User: An aspartate on a helix of the Rrf2 family transcriptional regulator from Bacillota sits ringed by side chains from a designed antibody Fv. How do the two proteins meet?

Target: MISTKGRYSIRILLDLAEHRNGGYIPMKEVAARQDISLKYIEKLMPALKAAGFIESVHGIGGGYRLAREPETYTLWDILLRSEGDLAPVSCLKDGAGACARAADCRTLPVWEGYYRVTREYFSGVTLADLMSLPQGDNYVI

Starting design: VH: QVQLVQSGAEVKKPGASVKVSCKASGYIFTHRRMHWVRQAPGQGLEWMGYINPRFGLTKYNEKFRGKATMTSDTSASTAYMELSSLRSDDTAVYYCARQPETGDLEAYWGQGTTVTVSS VL: DIVMTQSPSTLSASVGDRVTITCKASQDVSNFLAWYQQKPGKAPKLLISDANRLASGVPSRFSGSGSGTEFTLTISSLQPDDFATYFCQQLYSVPLTFGQGTKLEIK

Backbone model:
């Protein structure tokens, strides 16, 4: 299930991609631009760093930046790593052994189909794609 | 079953153009990027670029900018690649492919389209 | 552009042999590397994704290892069906370059 963790992780990484300048970006700047509390951003960063999505430097001039090229960040991978798990049922989780009920479960093929289509859907969008979309469709009413 | 079916072989003269088609079935066409890869006779594989049909976004290998134009028709679930100003060194097999994204264990390739450029 | 260099260019082996093919990237590509098998007149077939994950339907005698700049494809016990050309491809940054290929021939 996709929560605030996943949605905000996409926005944070996209912000870092769009303001990429070779240096490190202070989290206060990301927080201000994205209207996300600094405390909540700091809560998300350990998972993003562990996934290899960002690099950080402490101290004066410190901050964060993307670790890799924007083309390598699919929304699927960002969501999976930030949420920890996107499986609709426990039998489909990564690292799950054979489900004791898998052979007898009549609904499992439905969940497998849902999971596959969802993965395909989010794998078809990268940070690079999002950066290329025009900002000119800003319809604020 | 995912299938990528390409248009048939083409023989062209130098200076002409050619448009190769790649019809996708077995998945939602706008859910995945379509890549184009060429292979000259007796040579290796060369990535040419992709189109993301969801957004109409393209990325080209700079070697092929101005040579190749990638488009799609989402209503027909079909990707196209047009080569312009053909030269003899454009003779190759051209593949469309759904290459693996991060976390994928599947990839799909068209059967290839042979384009021969000769005077 | 990231240059992918495979070695050896040609490898002769017998059925039952263990074979190893290497792929070196000119810069760090993390684990964004795929391996393909191609037989004459056919499209490439995915063997390994994400450097070490076996693709769907591929026999377990195939395995991949490595990260960063050095990667290895291993066939633990060569079968007659395995004589083909093998390519690596980095999926880290555009252009998504392939190695030059390794032709695996019957000895």

Model: Every structure and outcome here is a computed prediction, untested by experiment. Antibody residues carry HC or LC for heavy or light chain, unmarked residues are the target's, and numbering is sequential along each chain.

That aspartate, Asp129, forms a salt bridge with HC Arg33 and a hydrogen bond with HC Asn52, while HC Phe55 and HC Leu57 rest against it. The heavy chain also covers helical Glu120 and Tyr121, and the light chain meets Arg68, Glu69 and Thr72.

User: What does the first step, HC p.His31Phe / LC p.Ser30Asn, do?

Model: HC His31, in CDR-H1, lies against Glu120 and Tyr121, while LC Ser30 grazes Arg68. The pair ranks higher and is kept. HC Phe31 additionally reaches Val117, LC Asn30 stays marginal, and HC Thr102 loosens from Asp77. Added hydrophobic packing probably helps, though this step cannot separate the changes.

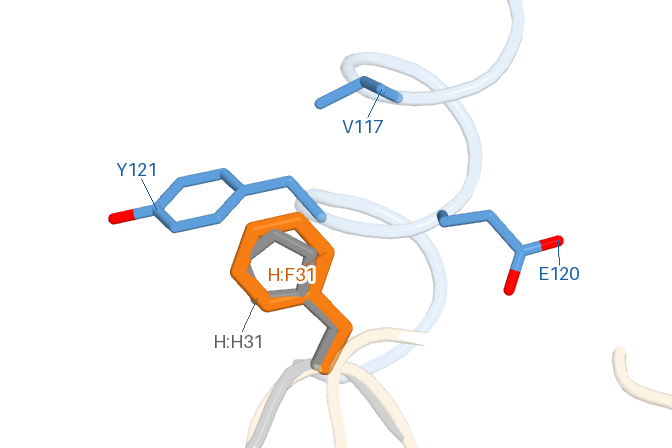
HC p.His31Phe is shown with the old side chain gray, the new one orange, and target Val117, Glu120 and Tyr121 blue. Only one of the repeated predictions is pictured each time, with dashes for its possible hydrogen bonds; the description keeps to bonds found in a majority of the models.

User: What about HC p.Gly103Asp?

Model: HC Gly103, in CDR-H3, has no stable target contact. The ranking is essentially unchanged, so glycine stays. The aspartate finds no partner either, which may be why it matters little.

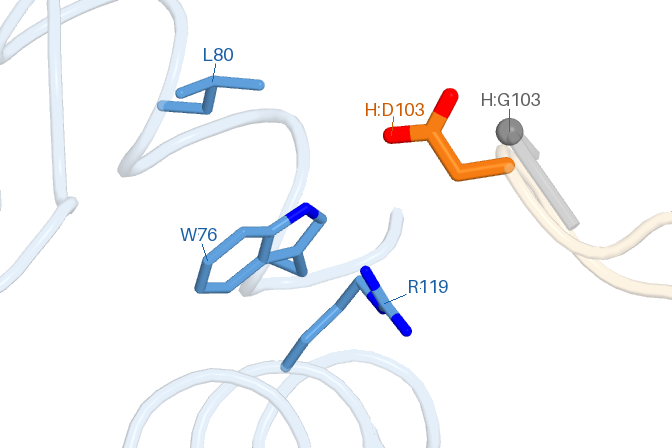
HC p.Gly103Asp appears with target Trp76, Leu80 and Arg119.

User: And HC p.Tyr50Phe / HC p.Arg54Tyr?

Model: In CDR-H2, HC Tyr50 hydrogen-bonds to Glu71, while HC Arg54 bonds to the Tyr121 backbone and leans on Tyr121 and Val125. This is a predicted loss, and both changes are dropped. Lacking a hydroxyl, HC Phe50 releases Glu71. HC Tyr54 bonds to Tyr121 but misses Val125. HC Asn52 loses its bond to the Gly124 backbone, although HC Arg32 gains one to the Glu120 backbone. Either change could be responsible.

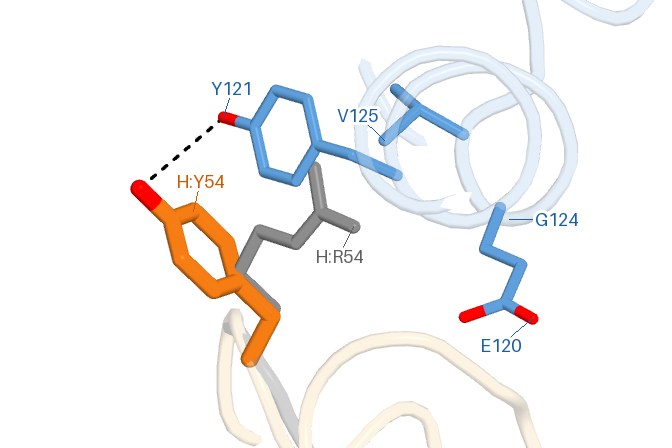
HC p.Arg54Tyr is drawn with target Glu120, Tyr121, Gly124 and Val125.

User: How does HC p.Phe31Asn fare?

Model: HC Phe31 spans Val117, Glu120 and Tyr121. The variant ranks lower, so phenylalanine remains. HC Asn31 holds only Glu120, and HC Arg54 slips off Val125. A small polar amide seems unable to cover this helix face as the ring does.

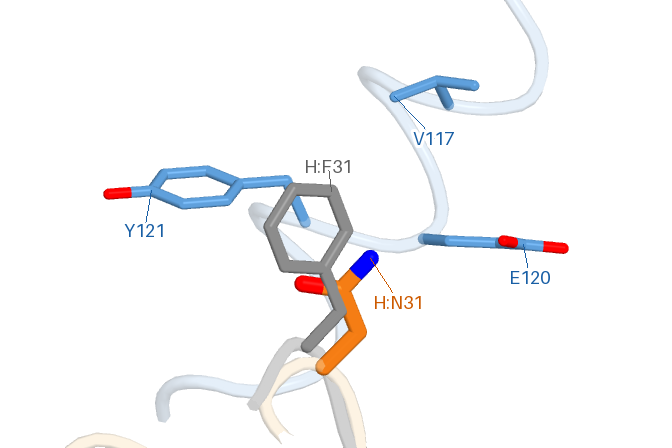
Target Val117, Glu120 and Tyr121 accompany HC p.Phe31Asn.

User: What happens with HC p.Phe55Ile?

Model: HC Phe55, in CDR-H2, nestles against Val125, Asp129 and Leu133. The predicted loss is large, and the change is discarded. The variant cannot be placed reliably on the target, so its contacts are unknown. Hydrophobicity alone appears insufficient, perhaps because a shorter, branched side chain cannot fill the space of a flat ring.

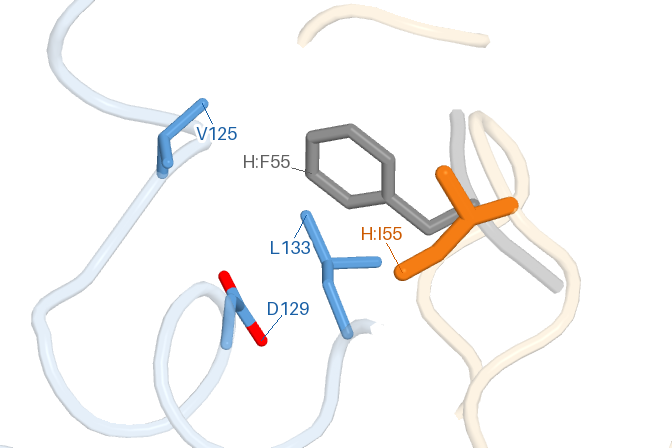
HC p.Phe55Ile is overlaid on the earlier design's pose, with target Val125, Asp129 and Leu133.

User: What does HC p.Gly103Thr do?

Model: HC Gly103 still has no lasting partner. The variant ranks about level with the best design so far and is not adopted. HC Thr103 reaches Trp76, while HC Phe55 loses contact with Asp129, so the effects may cancel.

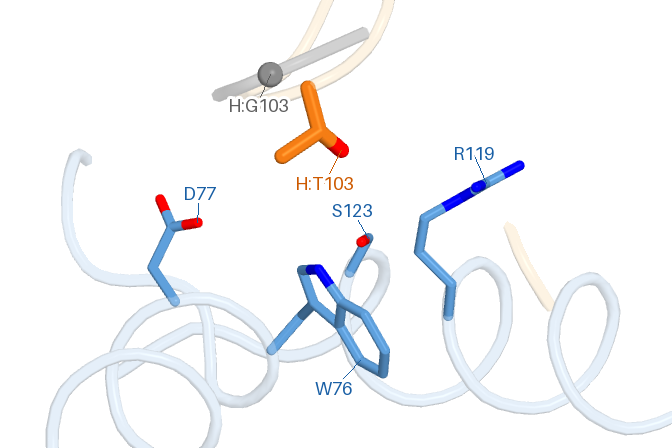
HC p.Gly103Thr is shown with target Trp76, Asp77, Arg119 and Ser123.

User: And HC p.Glu101Leu / HC p.Thr102Pro?

Model: Both CDR-H3 residues make only glancing contacts, HC Glu101 with Thr74 and Ser123, and HC Thr102 with Thr72 and Asp77. The step brings a predicted gain, and both changes carry forward. HC Pro102 settles onto Thr72 and Thr74, while HC Leu101 skims Ser123 and Gly124. Proline may steady the loop, and removing a negative charge may suit this acidic surface, but neither effect is isolated.

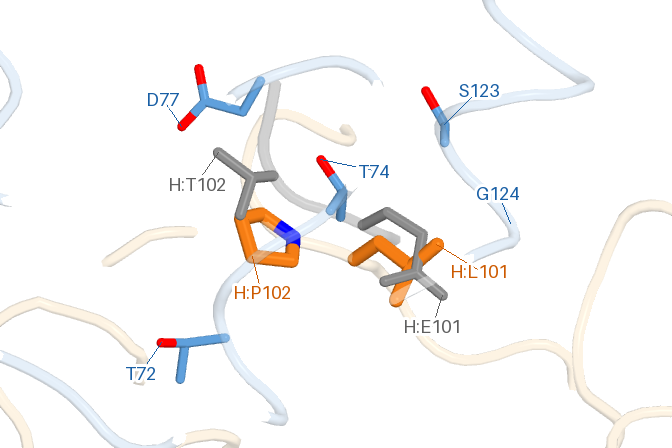
HC p.Glu101Leu / HC p.Thr102Pro appears with target Thr72, Thr74, Asp77, Ser123 and Gly124.

User: How about HC p.Phe31Arg / HC p.Arg54Tyr?

Model: HC Phe31 covers Val117, Glu120 and Tyr121, and HC Arg54 contacts Val125 and Tyr121, including the latter's backbone. This pair ranks far lower and is set aside. HC Arg31 retains only Tyr121, HC Tyr54 scarcely reaches it, and HC Arg33 loses a salt bridge it makes with Glu71 in the best design so far. Disturbing both partners of Tyr121 together probably loosens this patch.

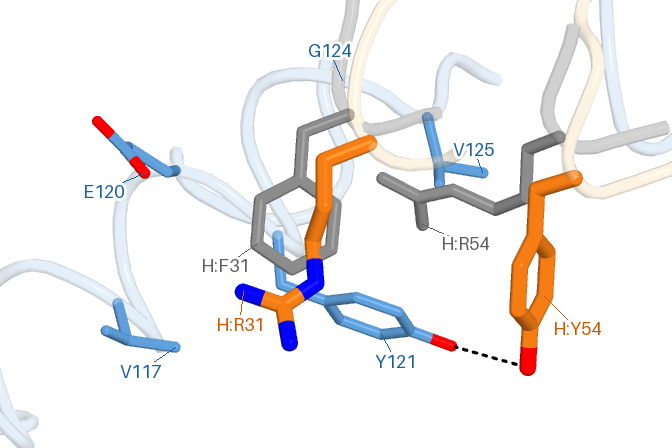
HC p.Phe31Arg / HC p.Arg54Tyr is drawn with target Val117, Glu120, Tyr121 and Val125.

User: What comes of HC p.Asn52Lys / HC p.Arg54Val?

Model: HC Asn52 hydrogen-bonds to Asp129 and the Gly124 backbone, and HC Arg54 holds Tyr121 and Val125. A predicted loss follows, so neither change stays. HC Lys52 keeps the Gly124 bond and lies along Val125 and Asp129 without bonding to the aspartate. HC Val54 makes no stable contact, although HC Leu101 now rests on Gly124. Valine's short reach or the missing Asp129 bond could explain the result.

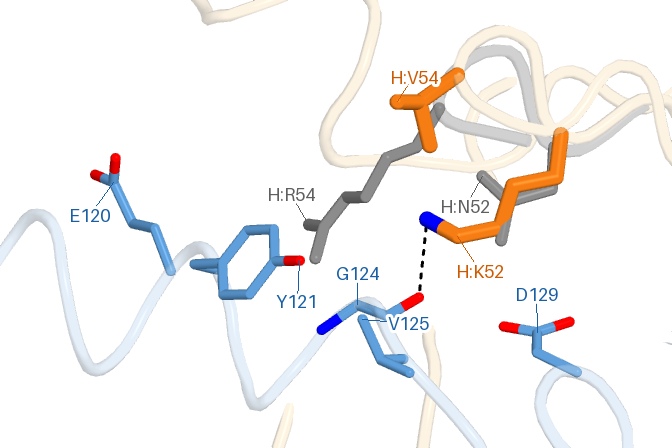
Target Tyr121, Gly124, Val125 and Asp129 accompany HC p.Asn52Lys / HC p.Arg54Val.

User: And HC p.Arg33Lys / HC p.Arg54Leu?

Model: HC Arg33 bridges Glu71 and Asp129, and both bonds to and presses against Thr126. HC Arg54 again holds Tyr121 and Val125. There is no clear predicted gain or loss, so the pair is not kept. HC Lys33 preserves the polar contacts but not the Thr126 packing. HC Leu54 touches only Tyr121, and HC Leu57 picks up Leu133. The changes may each be neutral or may offset one another.

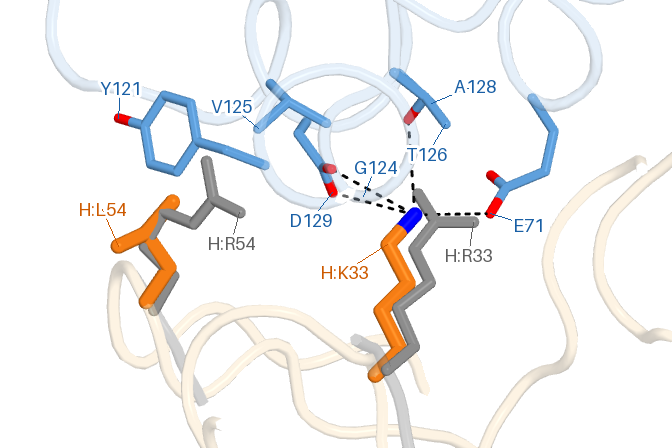
HC p.Arg33Lys / HC p.Arg54Leu is shown with target Glu71, Tyr121, Val125, Thr126 and Asp129.

User: What about HC p.Phe55Trp / LC p.Leu91Tyr?

Model: HC Phe55 sits on Val125, Asp129 and Leu133, while LC Leu91, in CDR-L3, just brushes Thr72. The result is a large predicted loss, and both changes are dropped. No dependable arrangement of the complex emerges, so contacts cannot explain it. Tryptophan may be too bulky here, but the tyrosine could also contribute.

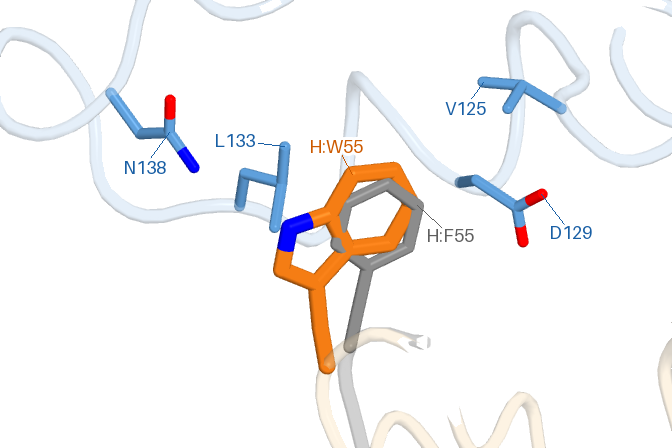
HC p.Phe55Trp appears with target Val125, Asp129, Leu133 and Asn138.

User: How does HC p.Lys59Tyr / LC p.Ser93Asn compare?

Model: HC Lys59 lightly touches Glu71 and Ser132, and LC Ser93 lies against Glu69. The variant ranks far lower and is discarded. Locally, HC Tyr59 meets Glu71, and LC Asn93 contacts Arg68 and Glu69, bonding to the latter's backbone. However, HC Phe31 loses Val117, and HC Arg33 loses its Glu71 salt bridge and Thr126 hydrogen bond. The new contacts may shift the antibody at the expense of more valuable ones.

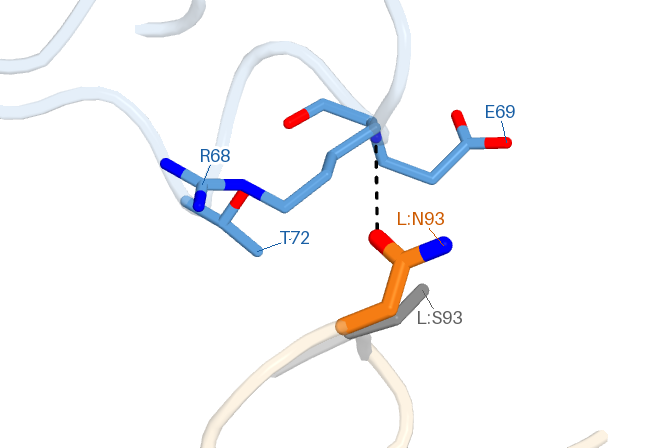
LC p.Ser93Asn is drawn with target Arg68, Glu69 and Thr72, the old binder overlaid on the new pose.

User: What does HC p.Glu101Leu's position do in the pair HC p.Leu101Tyr / HC p.Pro102Leu?

Model: HC Leu101 skims Ser123 and Gly124, and HC Pro102 rests on Thr72 and Thr74. The ranking hardly moves, so the best design so far stands. HC Tyr101 leans on Ser123, HC Leu102 only grazes Asp77, and LC Tyr92 loses a bond to the Glu69 backbone. Proline's packing thus seems dispensable, at least alongside this tyrosine.

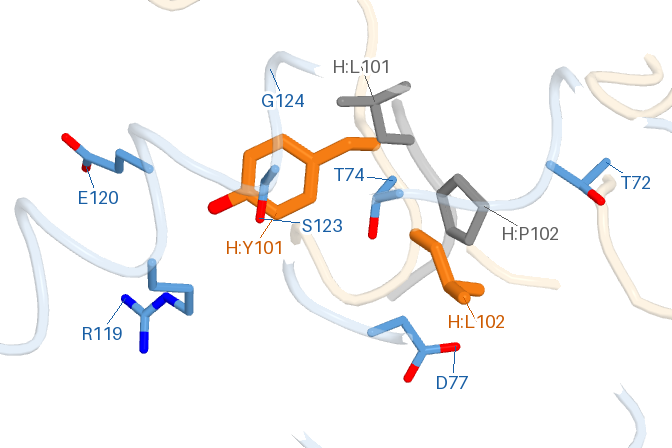
Target Thr72, Thr74, Asp77, Ser123 and Gly124 accompany HC p.Leu101Tyr / HC p.Pro102Leu.

User: And HC p.Leu101Thr?

Model: HC Leu101 has just its faint contacts with Ser123 and Gly124. Threonine ranks about the same, and leucine stays. HC Thr101 merely brushes Thr74 and Ser123, suggesting a peripheral position that accepts varied uncharged side chains.

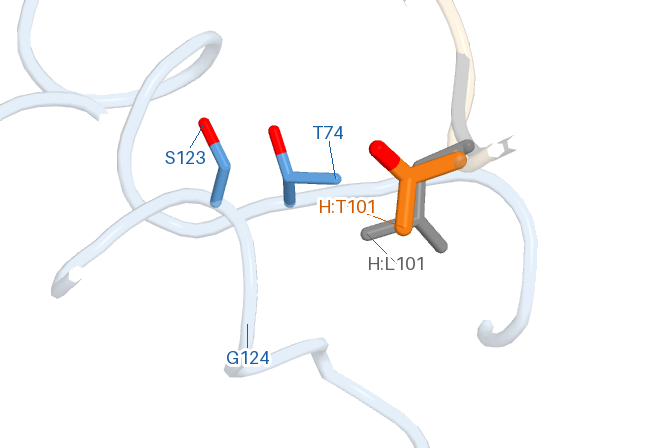
HC p.Leu101Thr is shown with target Thr74, Ser123 and Gly124.

User: What happens with HC p.Phe31His / LC p.Asn30Gly?

Model: HC Phe31 spans Val117, Glu120 and Tyr121, while LC Asn30 grazes Arg68. Together the changes give a predicted loss and are not retained. HC His31 keeps only Tyr121, and LC Gly30 has no stable contact. Reduced helix coverage is the likelier cause, as with HC Asn31, although the glycine may play a part.

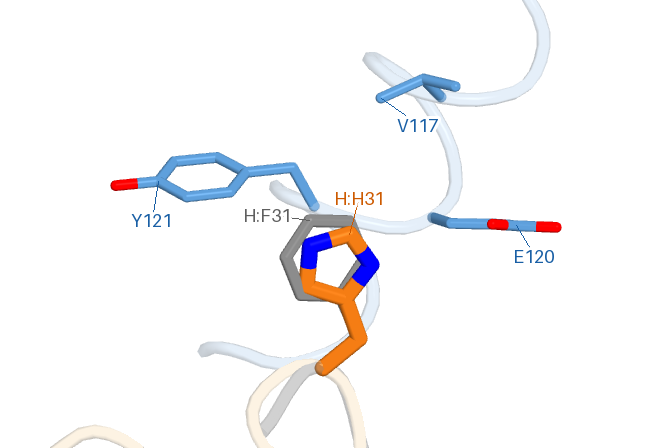
HC p.Phe31His appears with target Val117, Glu120 and Tyr121.

User: How does HC p.Arg54Leu fare alone?

Model: HC Arg54 bonds to the Tyr121 backbone and leans on Tyr121 and Val125. Leucine ranks higher and is kept. HC Leu54 contacts only Tyr121, but HC Arg32 now bonds to the Glu120 backbone and lies against Ser123 and Gly124. Leucine may preserve hydrophobic packing while letting the neighbouring loop settle. Since the same change is neutral when paired with HC p.Arg33Lys, that lysine probably carries a cost.

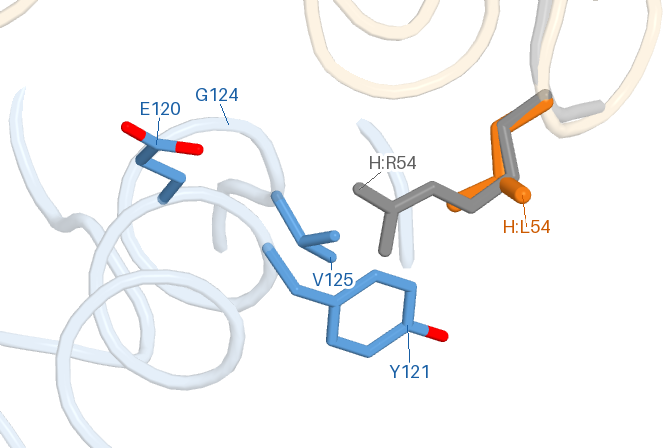
HC p.Arg54Leu is drawn with target Glu120, Tyr121, Gly124 and Val125.

User: Which design is best overall?

Model: It carries HC p.His31Phe / HC p.Arg54Leu / HC p.Glu101Leu / HC p.Thr102Pro / LC p.Ser30Asn. It ranks far higher than the start, and its interface is predicted with confidence.

Final design: VH: QVQLVQSGAEVKKPGASVKVSCKASGYIFTFRRMHWVRQAPGQGLEWMGYINPLFGLTKYNEKFRGKATMTSDTSASTAYMELSSLRSDDTAVYYCARQPLPGDLEAYWGQGTTVTVSS VL: DIVMTQSPSTLSASVGDRVTITCKASQDVNNFLAWYQQKPGKAPKLLISDANRLASGVPSRFSGSGSGTEFTLTISSLQPDDFATYFCQQLYSVPLTFGQGTKLEIK

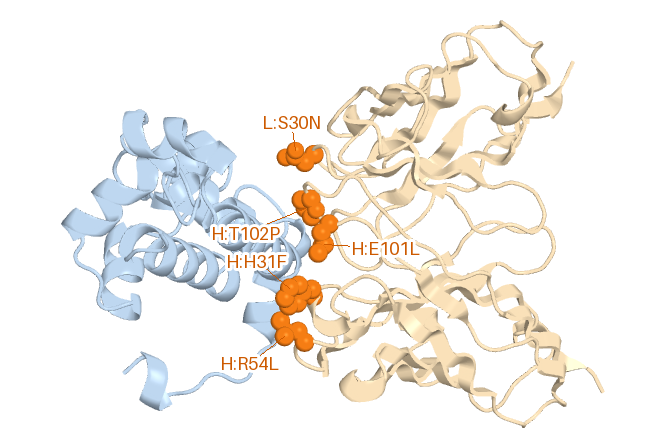
The whole final complex shows the target in pale blue, the binder in pale orange, and side chains differing from the start as orange spheres.

User: What does this target want from a binder?

Model: The predictions favor well-fitted hydrophobic side chains around a polar core. HC Phe31 covers Val117, Glu120 and Tyr121, HC Leu54 joins it on Tyr121, and HC Phe55 covers Val125 and Leu133. In the core, HC Arg33 bridges Glu71 and Asp129, supported by hydrogen bonds from HC Tyr50 and HC Asn52, though these residues are only ever changed in pairs with others. The aromatic LC Phe32 and LC Tyr92 cover Arg68 and Thr72. HC positions 101 to 103 look more tolerant, with an uncharged residue at 101 and proline at 102 among the favored combinations.

The predictions argue against polar or charged replacements for HC Phe31, and against assuming that another hydrophobe can stand in for HC Phe55. Pairs containing tyrosine or valine at HC position 54 also rank lower. Extra contacts at the rim appear to be a poor trade when they loosen HC Phe31 and HC Arg33.